A tryptophan on a β-strand, next to a short helix and an acidic turn, marks this site on a multiubiquitin domain-containing protein from Propionibacteriales. The binder is a nanobody, numbered sequentially along its chain. Every structure and binding effect described here is computed, not measured.

Target, possibly one domain of the protein: MITATTETQKGPKHEVNLDGDVQPWPNPTITVPEIRGLAGWGEDQPVVMVDLKTNDERDLREDEVIDLKPGRGFSKKVKFKRGAK

Starting nanobody: QVKLEESGGGSVQTGGSLRLTCAASGRTSDILSMGWFRQAPGKEREFVSGINLIGGRTGYADSVKGRFTISRDNAKNTVDLQMNSLKPEDTAIYYCAAFTPSDGGAGPSVYRYWGQGTQVTVSS

Modelled complex:
Amino acid sequence: MITATTETQKGPKHEVNLDGDVQPWPNPTITVPEIRGLAGWGEDQPVVMVDLKTNDERDLREDEVIDLKPGRGFSKKVKFKRGAK
Amino acid sequence: QVKLEESGGGSVQTGGSLRLTCAASGRTSDILSMGWFRQAPGKEREFVSGINLIGGRTGYADSVKGRFTISRDNAKNTVDLQMNSLKPEDTAIYYCAAFTPSDGGAGPSVYRYWGQGTQVTVSS
């Protein structure tokens, strides 16, 4: 019954794709503040989820909890569009 | 289990430069990113800059973009903030913070470890 509250290194191995840079993450989910912290982005930086097969983007709400599934990546929301960059 | 120590603060005149250093010790292999925050008197603490230690990605608050540069030295377990073209509105206590993945990320701030802060004062 006593749980391991020290969340040691035991957790599942998931991955987070940040603009093509893949890195380990211990939880099956991630939040927008966590994405920002992991990436070193500002606390008010809008974040999008990218479908890695189609490059379609979806704006993430501040209160979303996102399942880490294959084919998902995360990027900053671009303030203006430049040709495909 | 991670300790952060800031150094490099001080007083300069407008247009001057300072370089802050944050040294991490203890269980540093768990740190995934580090950042700098600042708090001016009577204001809330605000993000200044951050760096992902794995891929090297950086972020900056709009107010410092182009003037401040964050960098890392993984061999020394340090992160620096080079502050150029300083303005009086940059006056604040600057805090180093470290993000680890261990607590599941509750709430708006996910930085678990914080330094004691270093004062930066920019005079007119």

At the start, binder L32, F99 and P101 rest against that tryptophan, target W25, while binder S33, F99 and Y111 meet the helix at target G37. In CDR2, N52 hydrogen-bonds to target Q23 and the L38 backbone, and R57 forms salt bridges with target D19 and D21. Framework F47 covers target W41 through E43. Each candidate adds binder mutations to the working design, the best so far, and is compared with it.

With L32→G + R57→F + F99→Y, the binder is predicted to bind much less readily, and no reliable complex emerges. Glycine removes a CDR1 side chain from target W25 and L38, phenylalanine cannot pair with the target's aspartates, and tyrosine adds a hydroxyl to a largely nonpolar contact. Any of these could be responsible.

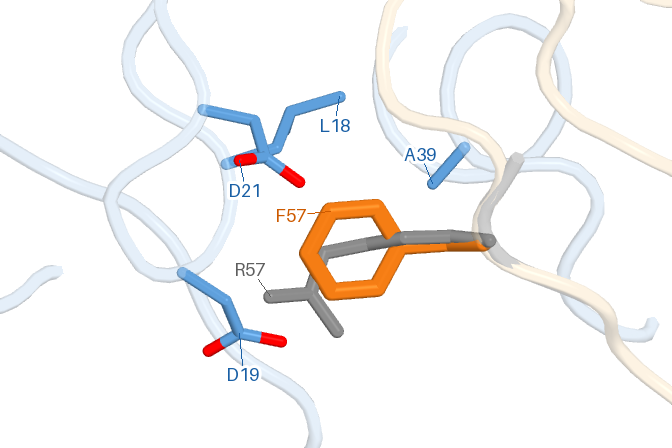
R57→F overlaid on the earlier pose near target L18, D19 and D21, with the old side chain gray, the new one orange and target residues blue. These views use one predicted model apiece and draw its polar contacts as dashes; only those that persist from model to model count as bonds in the text.

The I54→F + G55→F + D103→T variant is a better predicted binder and becomes the working design. In CDR2, F54 extends its reach from target Q23 to P24, and F55 lies along target D21, V22 and Q23, where glycine only grazed D21. Covering more of this strand may outweigh the loss of R57's salt bridge to target D19. CDR3 position 103 has no lasting contact before or after.

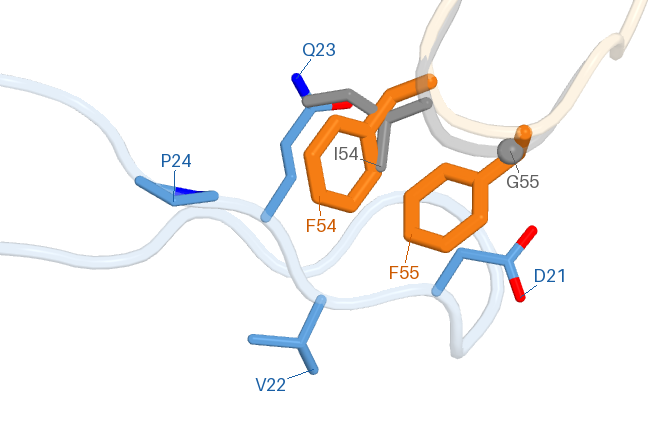
I54→F and G55→F beside target D21, V22, Q23 and P24.

Checked in silico, F54→I + S102→H looks like a downgrade. Isoleucine loses target P24 and only brushes Q23, while CDR3 position 102 just grazes target N27 either way. The reduced strand coverage is the likelier cause.

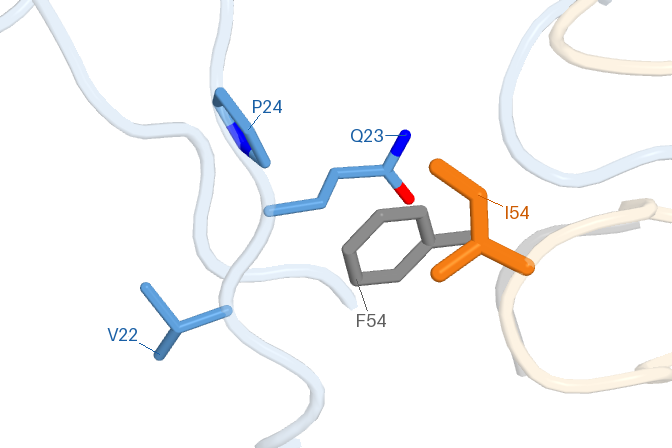
F54→I beside target V22, Q23 and P24.

Engineered into the working design, S33→T + R57→T + G59→P sharply loosens predicted binding, leaving no dependable pose. Threonine could preserve S33's hydrogen bond to the target G37 backbone, but cannot replace R57's salt bridge to target D21. Proline lacks an amide hydrogen and may disrupt G59's backbone pairing with target G40.

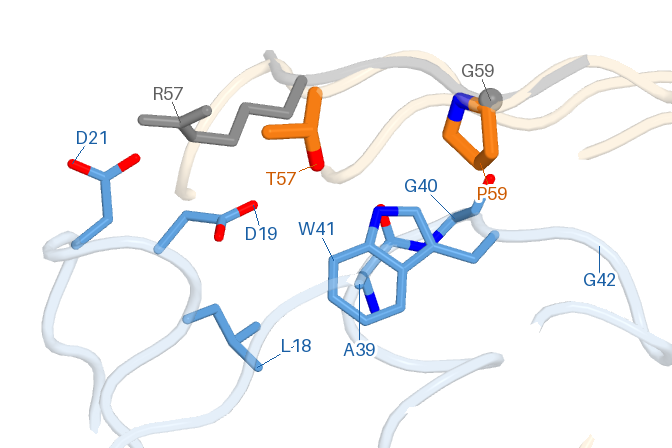
R57→T and G59→P overlaid on the earlier pose near target D19, D21 and G40.

If we introduce G50→Y + P101→L, we expect far looser binding, and the model finds no convincing placement. G50 in CDR2 sits just at target G40, perhaps leaving no room for a ring. Leucine gives up the rigid CDR3 proline that rests on target P26.

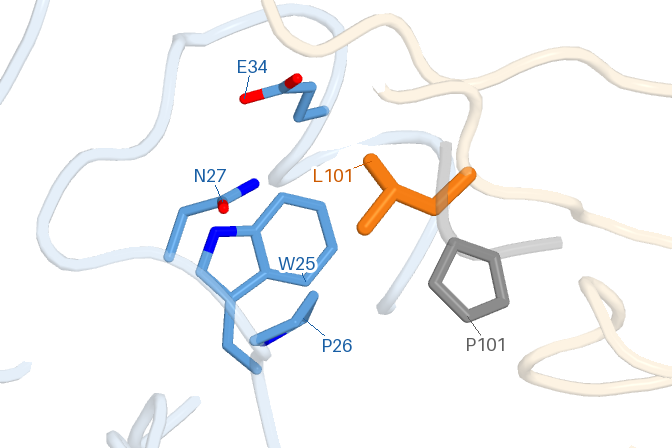
P101→L near target W25, P26, N27 and E34.

With L32→P + S33→I, the binder is expected to engage much less readily, without a settled pose. Proline shortens the side chain that reaches target W25 and L38, and isoleucine has no hydroxyl for the target G37 backbone. CDR1 may lose both holds at once.

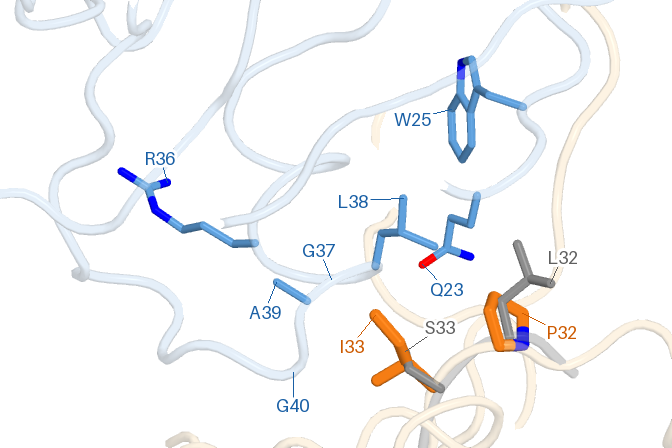
L32→P and S33→I overlaid on the earlier pose near target W25, G37 and L38.

The N52→D + F54→P + Y111→L variant is a far worse predicted binder, with no trustworthy complex. Unlike asparagine, aspartate cannot donate a hydrogen bond to the target L38 carbonyl, and it brings negative charge toward an acidic region. The other mutations remove rings from target Q23 and P24 and from target G37.

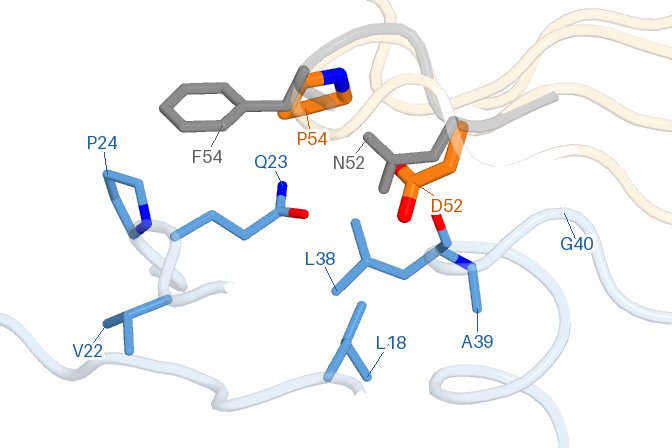
N52→D and F54→P overlaid on the earlier pose near target Q23, P24 and L38.

In the model, L32→S + R57→S + V110→L looks like a major downgrade, and the pose becomes uncertain. The serines give up nonpolar contact with target W25 and L38 and the charge pairing with target D21. Those losses seem more serious than enlarging V110 against target P33 and E34, though none is tested alone.

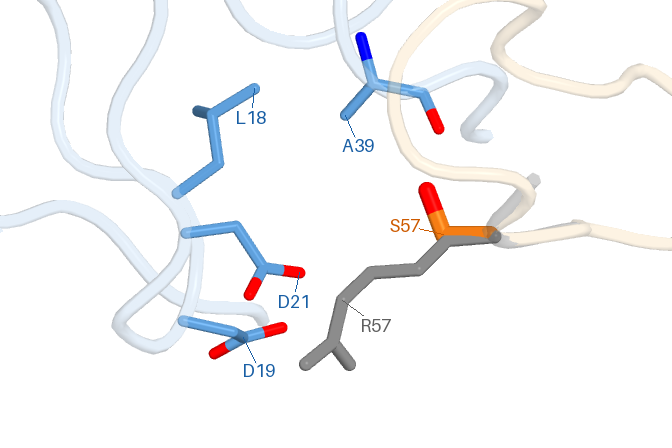
R57→S overlaid on the earlier pose near target L18, D19 and D21.

Adding S33→P + G50→D + F55→Y greatly weakens predicted binding and yields no reliable pose. Proline removes the hydroxyl that bonds to target G37, and aspartate puts a charge close to target G40. Tyrosine keeps the ring that lies along target D21 to Q23, so it seems the mildest change.

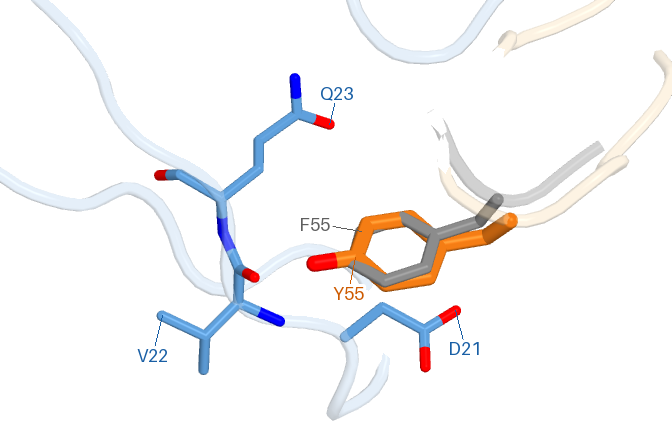
F55→Y overlaid on the earlier pose near target D21, V22 and Q23.

If we introduce F55→G + A106→P + V110→T, we expect tighter binding, and this becomes the working design. The mutated positions gain no contacts: G55 only skims target D21, T110 leaves target P33 and E34, and P106 has no lasting partner. Instead the pose shifts. Binder S109 now rests on target W25 and hydrogen-bonds through its backbone to E34, and R57 regains target D19, while framework F37 leaves target E43. Better seating of CDR3 may explain the gain, and the ring at 55 proves dispensable in this combination.

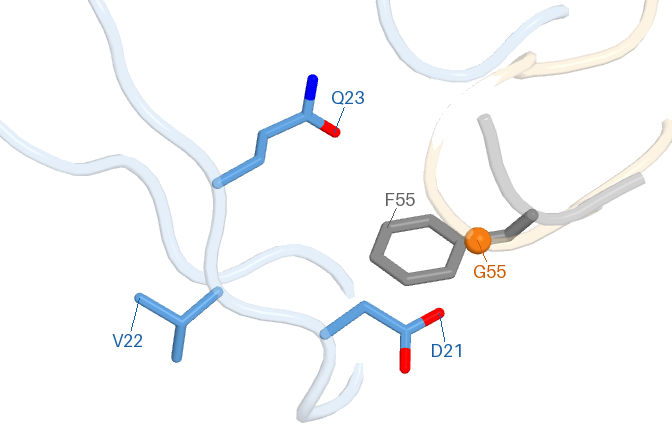
F55→G beside target D21, V22 and Q23.

With S33→A + G50→V + F99→L, the binder is predicted to bind far less readily, with no clear pose. Alanine cannot hydrogen-bond to target G37, and valine may crowd target G40. Leucine stays hydrophobic but lacks the broad face that F99 spreads across target W25, E34, G37 and L38.

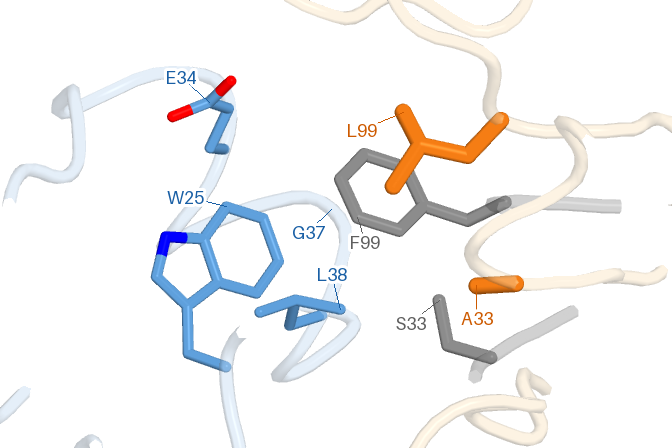
F99→L and S33→A near target W25, E34, G37 and L38.

The D30→G + F54→I + S102→G variant is a much worse predicted binder and finds no dependable placement. Isoleucine again replaces the ring on target Q23 and P24, and glycine removes the side chain of S102, now hydrogen-bonded to target N27. D30 has no lasting target contact, but two new glycines could make CDR1 and CDR3 too flexible.

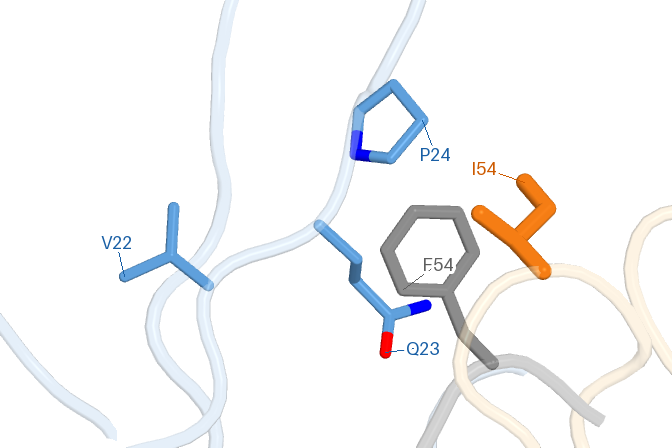
F54→I near target V22, Q23 and P24.

Checked in silico, F54→L + P108→R looks like an upgrade and is carried forward. Leucine keeps both target Q23 and P24, suggesting that reach matters more than aromaticity here. Where P108 leaned on target E34, R108 hydrogen-bonds to it through the backbone, plausibly because replacing proline frees an amide hydrogen; no salt bridge appears. Binder G107 also bonds to E34 through its backbone, and P106 reaches target V65, although S33 slips off target L38.

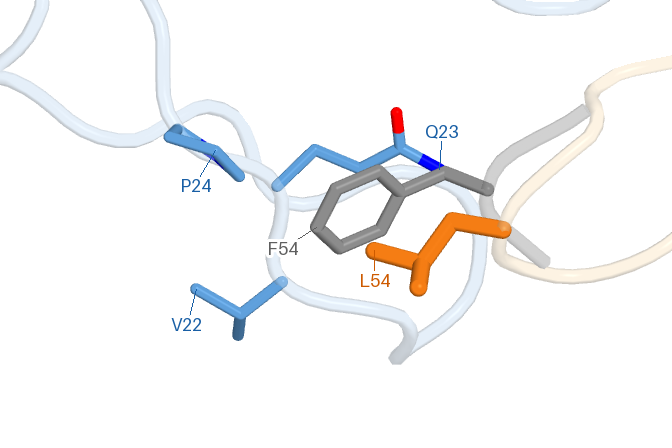
F54→L beside target V22, Q23 and P24.

Built into the working design, L54→W + P101→D + Y111→D severely loosens predicted binding, and no credible pose remains. Tryptophan may be too large against target Q23 and P24. The aspartates replace rings resting on target P26 and G37, and may be repelled by nearby target E34.

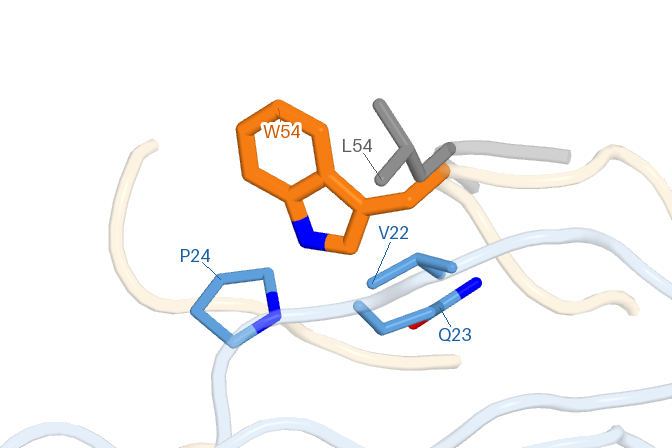
L54→W overlaid on the earlier pose near target V22, Q23 and P24.

If we introduce S102→V + P106→W, we expect much looser binding, with the placement unresolved. S102 now bonds to target N27 through its backbone, which valine could also do, and tryptophan could in principle cover target V65. The contacts offer no clear explanation, though CDR3 may change shape.

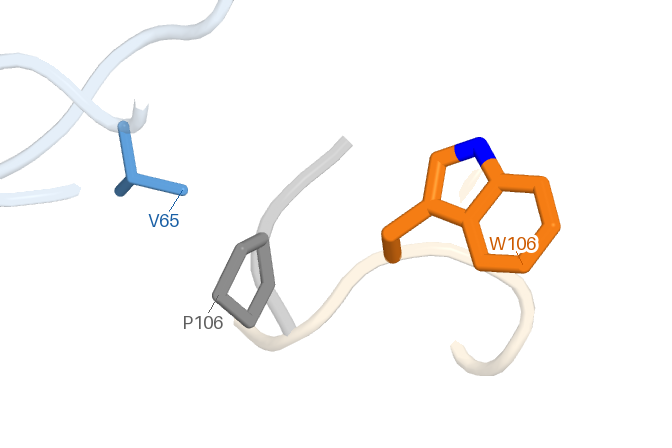
P106→W overlaid on the earlier pose near target V65.

With R57→N + F99→R + S102→I, the binder is expected to bind far less readily and has no reliable pose. Asparagine forfeits the salt bridges to target D19 and D21, while arginine puts a charge against target W25 and L38, probably a poor trade even with E34 nearby. Isoleucine adds bulk beside target N27.

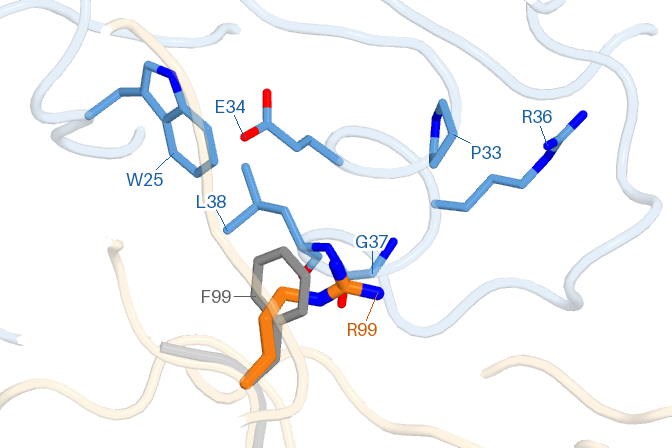
F99→R overlaid on the earlier pose near target W25, E34, G37 and L38.

The F99→T + S109→Y + Y113→S variant is a far worse predicted binder, without a convincing complex. Threonine is probably too small to span target W25 and the helix, and tyrosine may not fit where S109 tucks against target W25 and E34. Y113 has no lasting target contact, so any effect there is likely indirect.

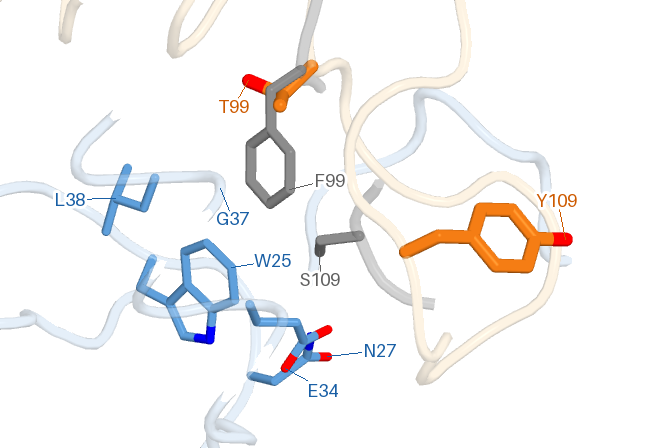
S109→Y and F99→T overlaid on the earlier pose near target W25, E34 and L38.

By computation, T58→W + F99→Q + S102→N looks like a steep downgrade, with no settled pose. CDR2's T58 lightly touches target A39 to W41 and K76, where tryptophan could collide. Glutamine makes the contact with target W25 and L38 polar, and asparagine enlarges the residue beside target N27.

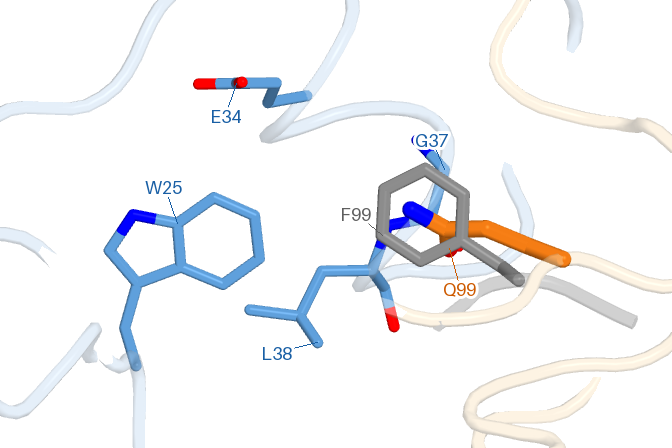
F99→Q near target W25, E34, G37 and L38.

Introducing R57→F + S102→R + P106→Q greatly loosens predicted binding and moves the nanobody to a different pose. F57 only grazes target T29, replacing the salt bridges to D19 and D21 and the hydrogen bonds to the target's L18 and D19 backbone. R102 and Q106 lose target N27 and V65 without finding steady new partners.

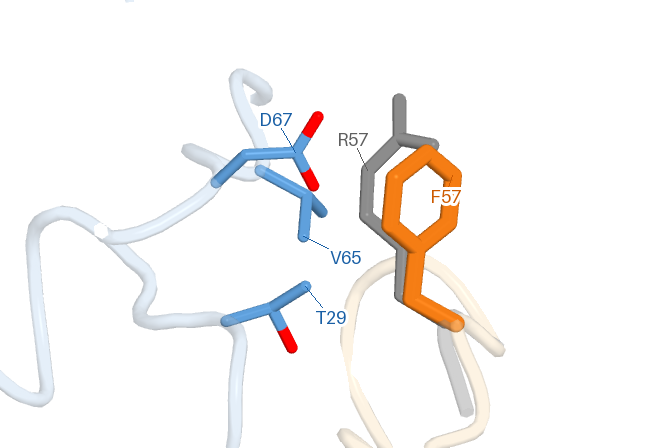
R57→F, with the old binder overlaid on the new pose, near target T29, V65 and D67.

The best design overall carries I54→L + D103→T + A106→P + P108→R + V110→T, with glycine restored at 55. It is predicted to bind far better than the starting nanobody, through a confidently modelled interface.

Final nanobody: QVKLEESGGGSVQTGGSLRLTCAASGRTSDILSMGWFRQAPGKEREFVSGINLLGGRTGYADSVKGRFTISRDNAKNTVDLQMNSLKPEDTAIYYCAAFTPSTGGPGRSTYRYWGQGTQVTVSS

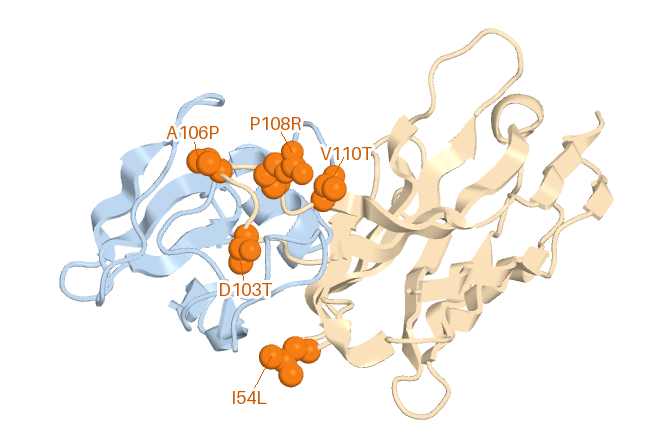
The final complex, with the target pale blue, the binder pale orange and side chains that differ from the start as orange spheres.

The predictions favor nonpolar cover over target W25 and L38, supplied by binder L32 and F99, with P101 on target P26 and Y111 on target G37. They favor arginine at binder 57 for target D19 and D21, serine at 33 and asparagine at 52 for hydrogen bonds to the helix backbone, and leucine or phenylalanine at 54 to reach target P24. In CDR3, they favor backbone hydrogen bonds from 107 through 109 to target E34, with proline at 106 against target V65 and serine at 102 beside target N27.

They disfavor replacing the glycines at binder 50 and 59 near target G40, adding negative charge at the interface, and trading F99 or R57 for any of the alternatives tried. Because every candidate changes several residues together, these preferences are inferences from combinations, and no single mutation is shown to be decisive.